Mutating a minibinder against a DUF1579 domain-containing protein

The target was a DUF1579 domain-containing protein from Hyphomicrobiales.

Target sequence: MSTMEMPKPQVEHGFLERMVGLWEVTSTSMGHDEKWVEVCRSLNGIWFVAEGSGEMPGGGGPATTILTLGYDPAKGRYVGTWLGTMMNHLWVYEGEVSDDGSTLNLYTTGPDFANPGKTGDYREQIIFTDDDHRTFNSSSKQPDGTWQQFMEAHYARKR

Starting binder: SAKEAKKAAKKFFKKAEKKDKKTDDKAFEFFEKTLLKLIENIAKMPKEERKSVLESTLDALFYLLAFLLGDKEVRKEAAELQPRLKKELQ

Predicted structure:
């Protein structure tokens, strides 16, 4: 019987193993603790799925998010998606790891939050500060082509 | 009204920036500018089209803002601002 050849993890997929685990948001850019939990699991070492959950203080109730991450050797790019129960837009990423190996850069397009019906360019960064800590930030591309950070969250591994 | 919505938003950000001085001022500036512009653009829309934007774009913006805000009382005020803006803009 013929068997399908499964993709084997490359070193680039191995970089994403750093995501695996149970994580809690310990602060925002403002330094306040937040009860947001994220569980990331490996799918055969080639896909990584992080499910986040928490309670929105803005009266929106419980929220759930899913981040998927992988690496596409044919593109030579990291790839992924993000979705959450608070919005209808599926965020689709492509990106790279920084030269020093600390940061996964993920580029996407999505709704321009100031101008309904228009799209904007966004960059997410996942910055690994050590084995048990990472930072997530979001930036919007400005008209002059520079990136303006507007959100930052800190994650600590709980196991 | 749009005027009342913008007044409420400006008041909120003025208080948030004063109370939470460790927060990146450029992040607050981004959110205030973005929200004020969104309010203006919603007010230019036909009323029957506003609900969709209020339930998608505005809600998403407040979700993102919640991750910026570290102060418990400021987050509570943001939670009160969100439905107020929806009421003013419907």
């Amino acid at each position: 019987m013929s068997t399908m050849e499964m993709p084997k993890p490359q070193v680039e997929h191995g970089f994403l193993e750093r995501m695996v685990g149970l994580w809690e948001v310990t602060s925002t850019s403002m330094g306040h603790d937040e009860k947001w939990v994220e569980v990331c699991r490996s799918l055969n070492g080639i896909w990584f799925v992080a499910e986040g959950s928490g309670e929105m203080p803005g009266g929106g109730g419980p929220a759930t998010t899913i981040l998927t991450l992988g690496y596409d050797p044919a593109k030579g790019r990291y790839v992924g998606t993000w979705l959450g129960t608070m919005m209808n837009h599926l965020w689709v990423y492509e990106g790279e790891v920084s030269d020093d190996g600390s940061t996964l850069n993920l580029y996407t397009t999505g709704p321009d939050f100031a101008n309904p019906g228009k799209t904007g360019d966004y960059r997410e960064q996942i910055i690994f500060t050590d084995d048990d800590h990472r930072t997530f930030n979001s930036s919007s591309k400005q008209p002059d082509g520079t990136w303006q950070q507007f959100m930052e969250a800190h994650y600590a591994r709980k196991r | 009204s749009a005027k009342e919505a913008k007044k409420a938003a400006k008041k909120f950000f003025k208080k948030a920036e004063k109370k939470d001085k460790k927060t990146d001022d450029k992040a607050f500036e981004f959110f205030e500018k973005t929200l004020l512009k969104l309010i203006e653009n919603i007010a230019k829309m036909p009323k029957e089209e506003r609900k969709s934007v209020l339930e998608s774009t505005l809600d998403a913006l407040f979700y993102l803002l919640a991750f910026l805000l570290g102060d418990k009382e400021v987050r509570k005020e943001a939670a009160e601002l969100q439905p107020r803006l929806k009421k003013e803009l419907q």

All structures and binding effects here were computed rather than measured, so they may be mistaken.

Step 1. F62I was predicted to destabilize the complex and was dropped. Neither side chain at this position in binder helix 3 made lasting contact with the target. Elsewhere, binder L68 reached target M151 and binder R75 formed a salt bridge with target D33, so the contacts did not explain the setback.

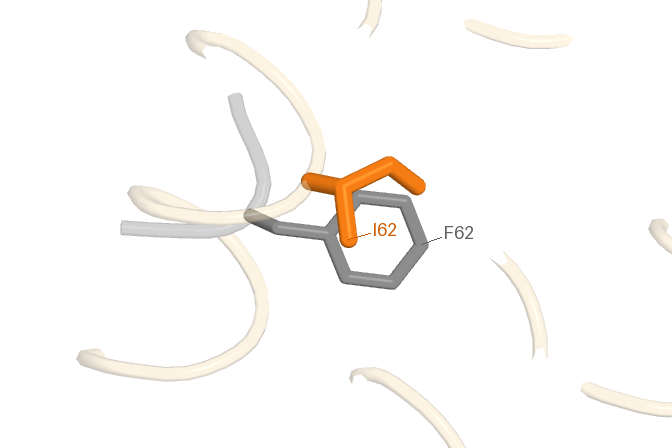
Close-up of F62I, with the old side chain gray and the new one orange; target residues, otherwise blue, are too distant to be drawn. Only one of the repeated predictions is pictured each time, with dashes for its possible hydrogen bonds; the description keeps to bonds found in a majority of the models.

Step 2. With F30W, the modelled interface improved, giving a new best design so far. Like the phenylalanine, this helix 2 tryptophan lay against target S140, Q148 and F150. Its larger ring may have covered the same patch more fully, outweighing the lost contact between binder R75 and target P57.

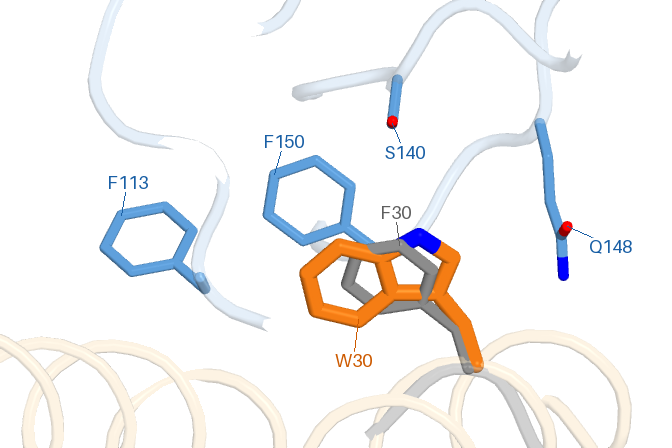
F30W beside target F113, S140, Q148 and F150.

Step 3. L38Y made the modelled interface deteriorate sharply and was discarded. The helix 2 leucine had rested on target P116. Tyrosine kept that contact and added target A114, including a hydrogen bond between backbones, while binder W30 bonded to target S140. However, binder T57 lost target F113, suggesting that the bulkier residue disturbed the fit around this target loop.

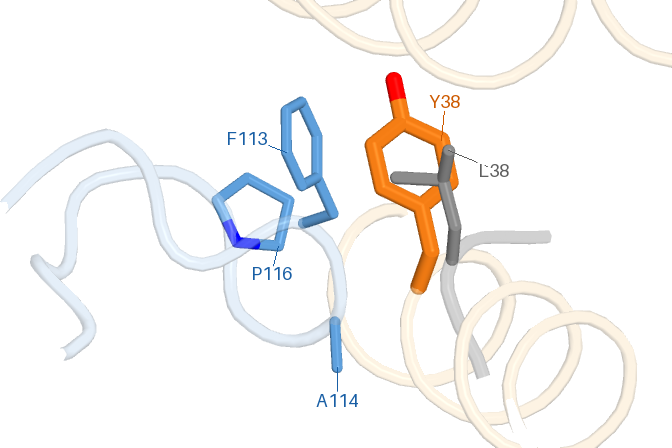
L38Y with target F113, A114 and P116.

Step 4. T34K and R75L together left the modelled interface about as good as before, and neither was kept. In helix 2, K34 traded threonine's contacts with target F113 and A114 for a salt bridge to target D112. In helix 4, L75 lay against target P57 and G58, whereas arginine had touched target M30 and hydrogen-bonded to the S29 backbone. Gains and losses may have cancelled.

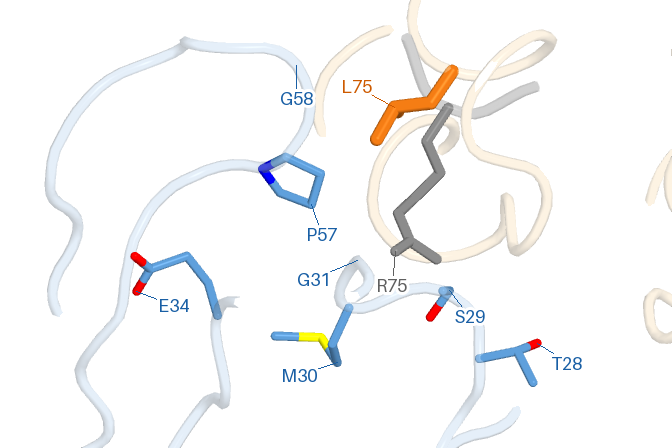
R75L near target S29, M30, E34, P57 and G58.

Step 5. The pair K26I and F67R was predicted to destabilize the complex and was set aside. In helix 2, I26 leaned on target Q148 in place of a backbone hydrogen bond. In helix 3, F67 had nestled against target M30 and W36, while arginine found no lasting partner. Losing an aromatic ring at that nonpolar patch was a plausible cause, though neither mutation was tested alone.

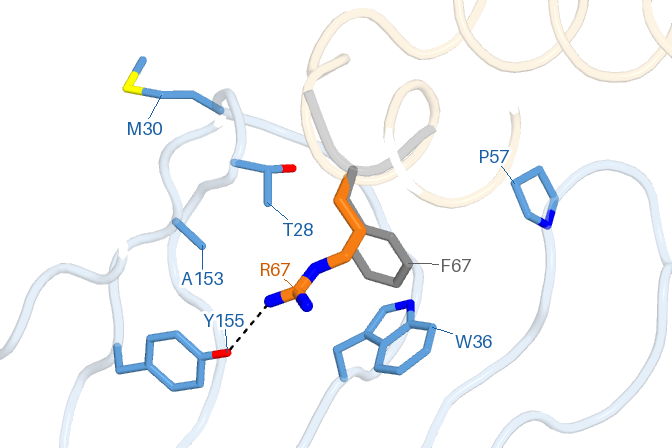
F67R among target M30, W36, P57, A153 and Y155.

Step 6. After K22I and L61H, the modelled interface deteriorated greatly, so both were dropped. The binder's loop residue K22 had only grazed target S29, and isoleucine settled against target T28. In helix 3, histidine lost the contact L61 had made with target F113, and neighbouring A60 parted from target M87. A polar ring may have suited this hydrophobic region poorly, but the two mutations' effects could not be separated.

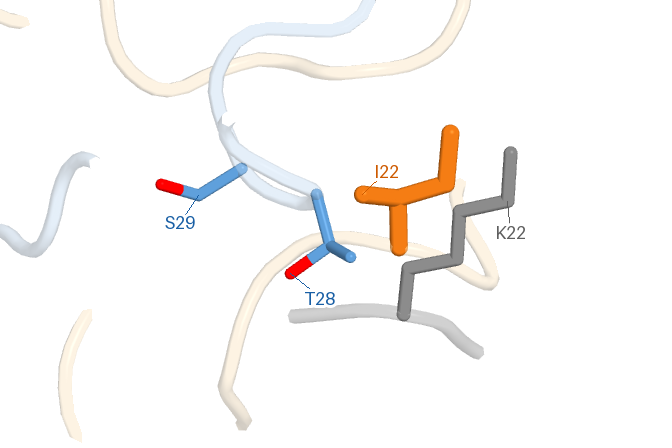
K22I next to target T28 and S29.

Step 7. R75Q made little difference to predicted stability and was not carried forward. Glutamine gave up arginine's contacts with target S29 and M30 and only brushed target P57 and G58, while binder A60 lost target M87. Together with step 4, this suggested that the arginine contributed little.

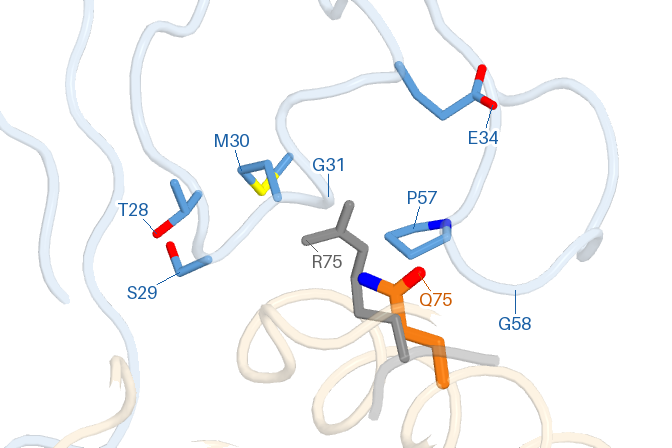
R75Q with target S29, M30, E34, P57 and G58.

Step 8. Combining F31Y and Y63W had no clear effect on predicted stability, and the best design so far stood. In helix 2, Y31 stayed against target F150 and added a hydrogen bond to its backbone. In helix 3, W63 retained target M56 and M86 and also reached W36 and W82. The added contacts brought no evident benefit.

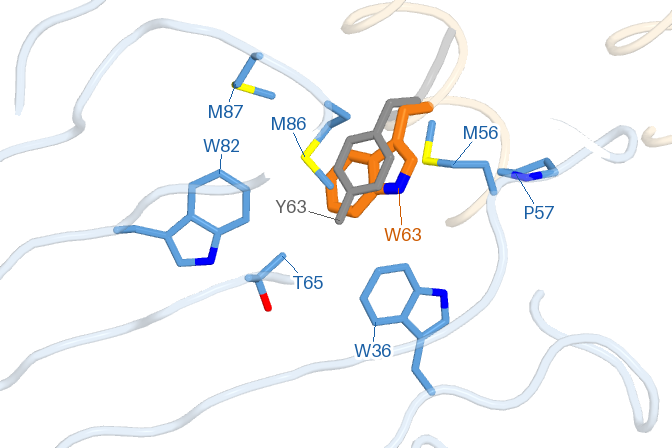
Y63W among target W36, M56, W82, M86 and M87.

Step 9. L68Q and A79I were together predicted to stabilize the complex, and both joined the best design so far. In helix 3, L68 had only skimmed target F150 and M151, whereas glutamine lay along M151 and hydrogen-bonded to the target's E152 backbone. In helix 4, A79 had scarcely reached target P57 and G58, while isoleucine sat against P57. Binder A60 lost target M87. An amide suited to exposed strand backbone, a larger nonpolar side chain, or both could have accounted for the gain.

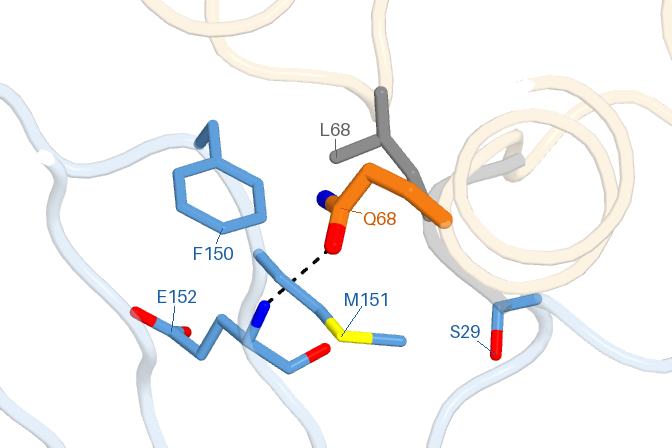
L68Q beside target S29, F150, M151 and E152.

Step 10. L85V left the modelled interface essentially unchanged and was not kept. Neither leucine nor valine at this helix 4 position engaged the target, consistent with the neutral result.

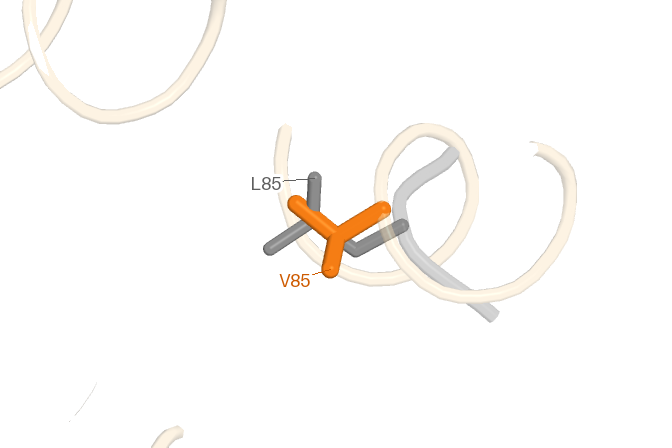
L85V, with no target residue near enough to draw.

Step 11. With T57H, A60P and A66N, all in helix 3, the modelled interface improved, and all three were carried forward. H57 kept threonine's contact with target F113 and extended to target P116. P60 fitted against target M87 and F113, where alanine had only grazed F113. N66, like alanine, touched target P57. Binder N41 also gained target P116, and binder F67 gained target S27. Closer enclosure of the target's F113 loop may have helped, though no single mutation could be credited.

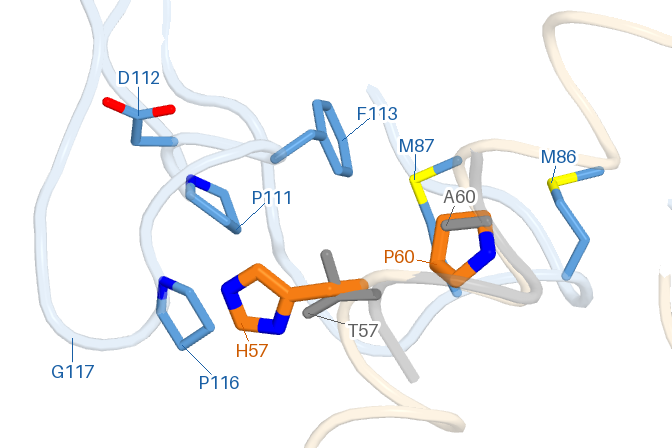
T57H and A60P with target M86, M87, F113 and P116.

Step 12. A27M, E29K and F67S produced no appreciable change in predicted stability and were not adopted. In helix 2, M27 spread from alanine's partner, target F150, to Q149 and M151, while K29 lost glutamate's faint contact with target Q148. F67 had met target S27, W36, M151 and A153, but serine only brushed H32 and M151. The methionine might have offset the missing ring, although that was uncertain.

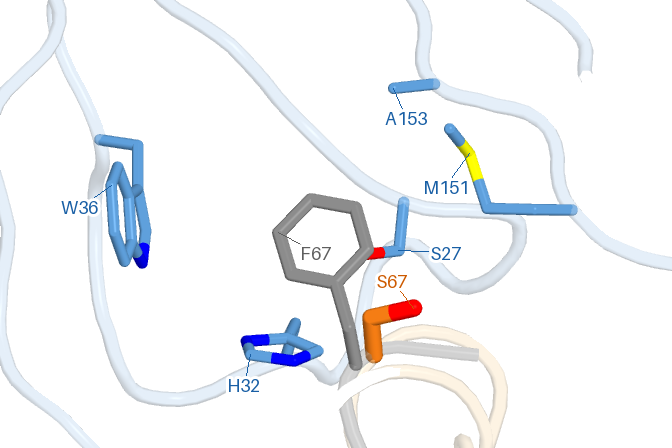
F67S near target S27, H32, W36, M151 and A153.

Step 13. Pairing A27M with F62M left predicted stability about level, and neither was retained. M27 again spanned target Q149, F150 and M151, while binder position 62 stayed out of contact. As in step 12, binder K26 and K33 lost their hydrogen bonds to target Q148 and Q142, and binder N41 slipped off target P116. The methionine may therefore have merely exchanged some contacts for others.

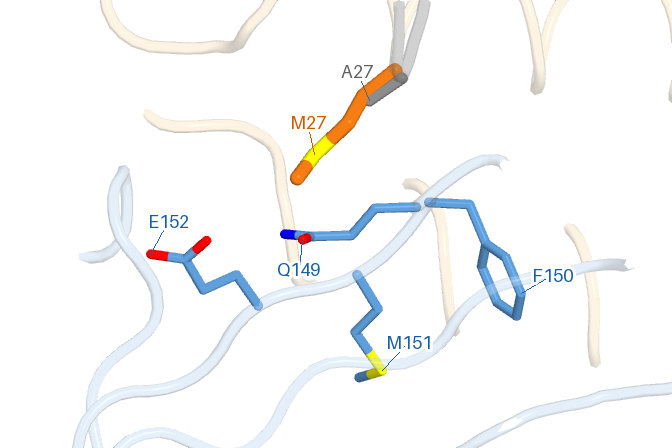
A27M alongside target Q149, F150, M151 and E152.

Step 14. L38R was predicted to destabilize the complex severely and was rejected. Arginine kept leucine's contacts with target A114 and P116, reached F113, and hydrogen-bonded to the target backbone at D112 and F113. Yet binder H57 lost target F113 and P116, and binder P60 also lost F113. As with tyrosine in step 3, a larger residue here seemed to engage the target loop at the expense of helix 3.

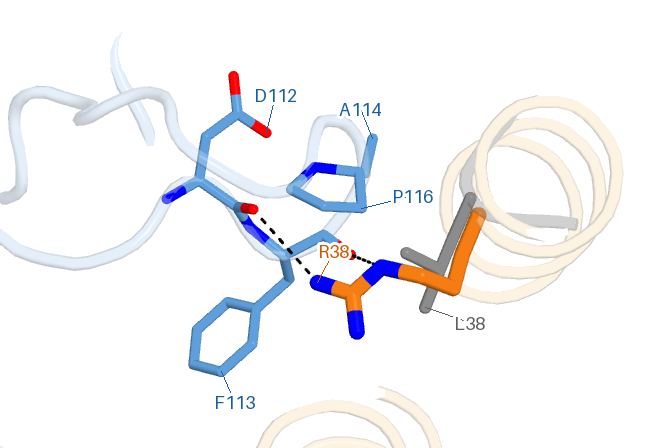
L38R with target D112, F113, A114 and P116.

Step 15. With Y63F, the modelled interface neither improved nor deteriorated noticeably, so tyrosine stayed. Both rings rested against target M56 and M86, although binder P60 lost target F113. The hydroxyl appeared dispensable beside these methionines.

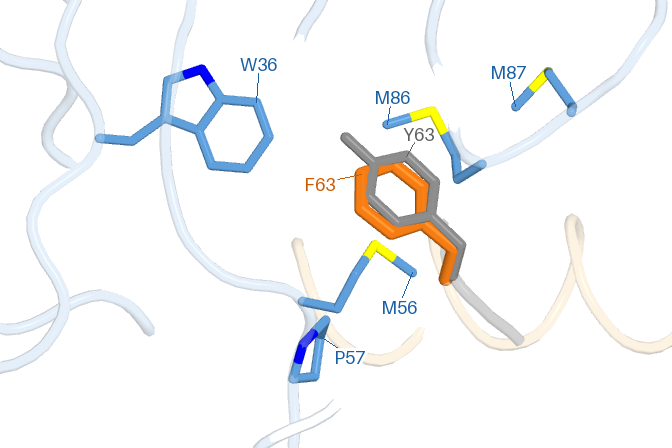
Y63F among target W36, M56, P57, M86 and M87.

Step 16. F28L was predicted to be roughly neutral and was not kept. Neither residue at this helix 2 position held onto the target. Binder K26 and K33 again lost their hydrogen bonds to target Q148 and Q142, suggesting that these bonds mattered little.

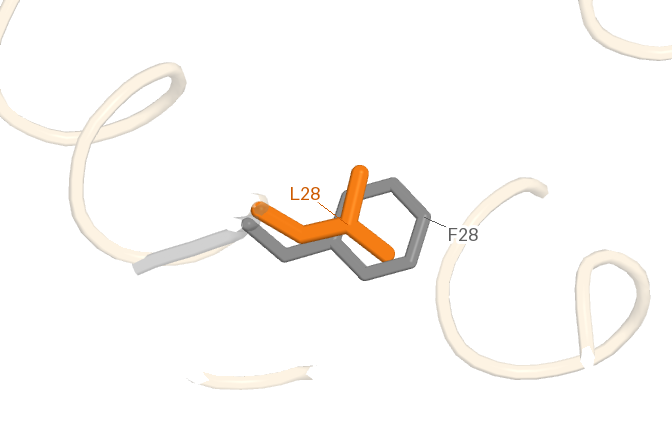
F28L, with no target residue within drawing range.

The overall best design came from step 11 and carried F30W, T57H, A60P, A66N, L68Q and A79I. Its modelled interface was greatly improved over the start and was predicted with confidence.

Final binder: SAKEAKKAAKKFFKKAEKKDKKTDDKAFEWFEKTLLKLIENIAKMPKEERKSVLESHLDPLFYLLNFQLGDKEVRKEAIELQPRLKKELQ

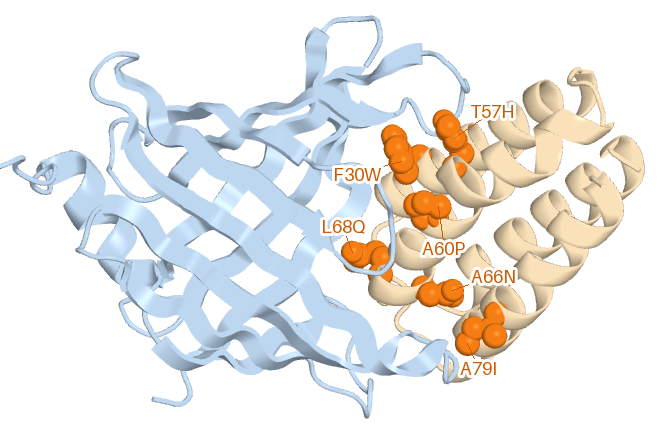
The whole final complex, with the target pale blue, the binder pale orange and side chains that differ from the start as orange spheres.

For this target, the predictions favored a largely nonpolar interface carried by binder helices 2 and 3. Around target F150, they favored tryptophan at binder position 30, alongside A27 and an aromatic residue at 31. The target loop from F113 to P116 was held by binder T34, L38, V53, H57, P60 and L64, with N41 supplying hydrogen bonds. Every aromatic residue tried at binder position 63 suited target M56 and M86. Binder Q68 at the target's E152 backbone and I79 near target P57 and G58 were favored as a pair, just as H57, P60 and N66 were as a group.

The predictions argued most clearly against large replacements for binder L38, which added hydrogen bonds but cost helix 3 contact with target F113. They also disfavored isoleucine at binder position 62 and, on evidence from paired mutations only, histidine at 61 and arginine at 67, although serine at 67 was tolerated in combination. Overall, they favored preserving the fit around target F113 over simply adding contacts.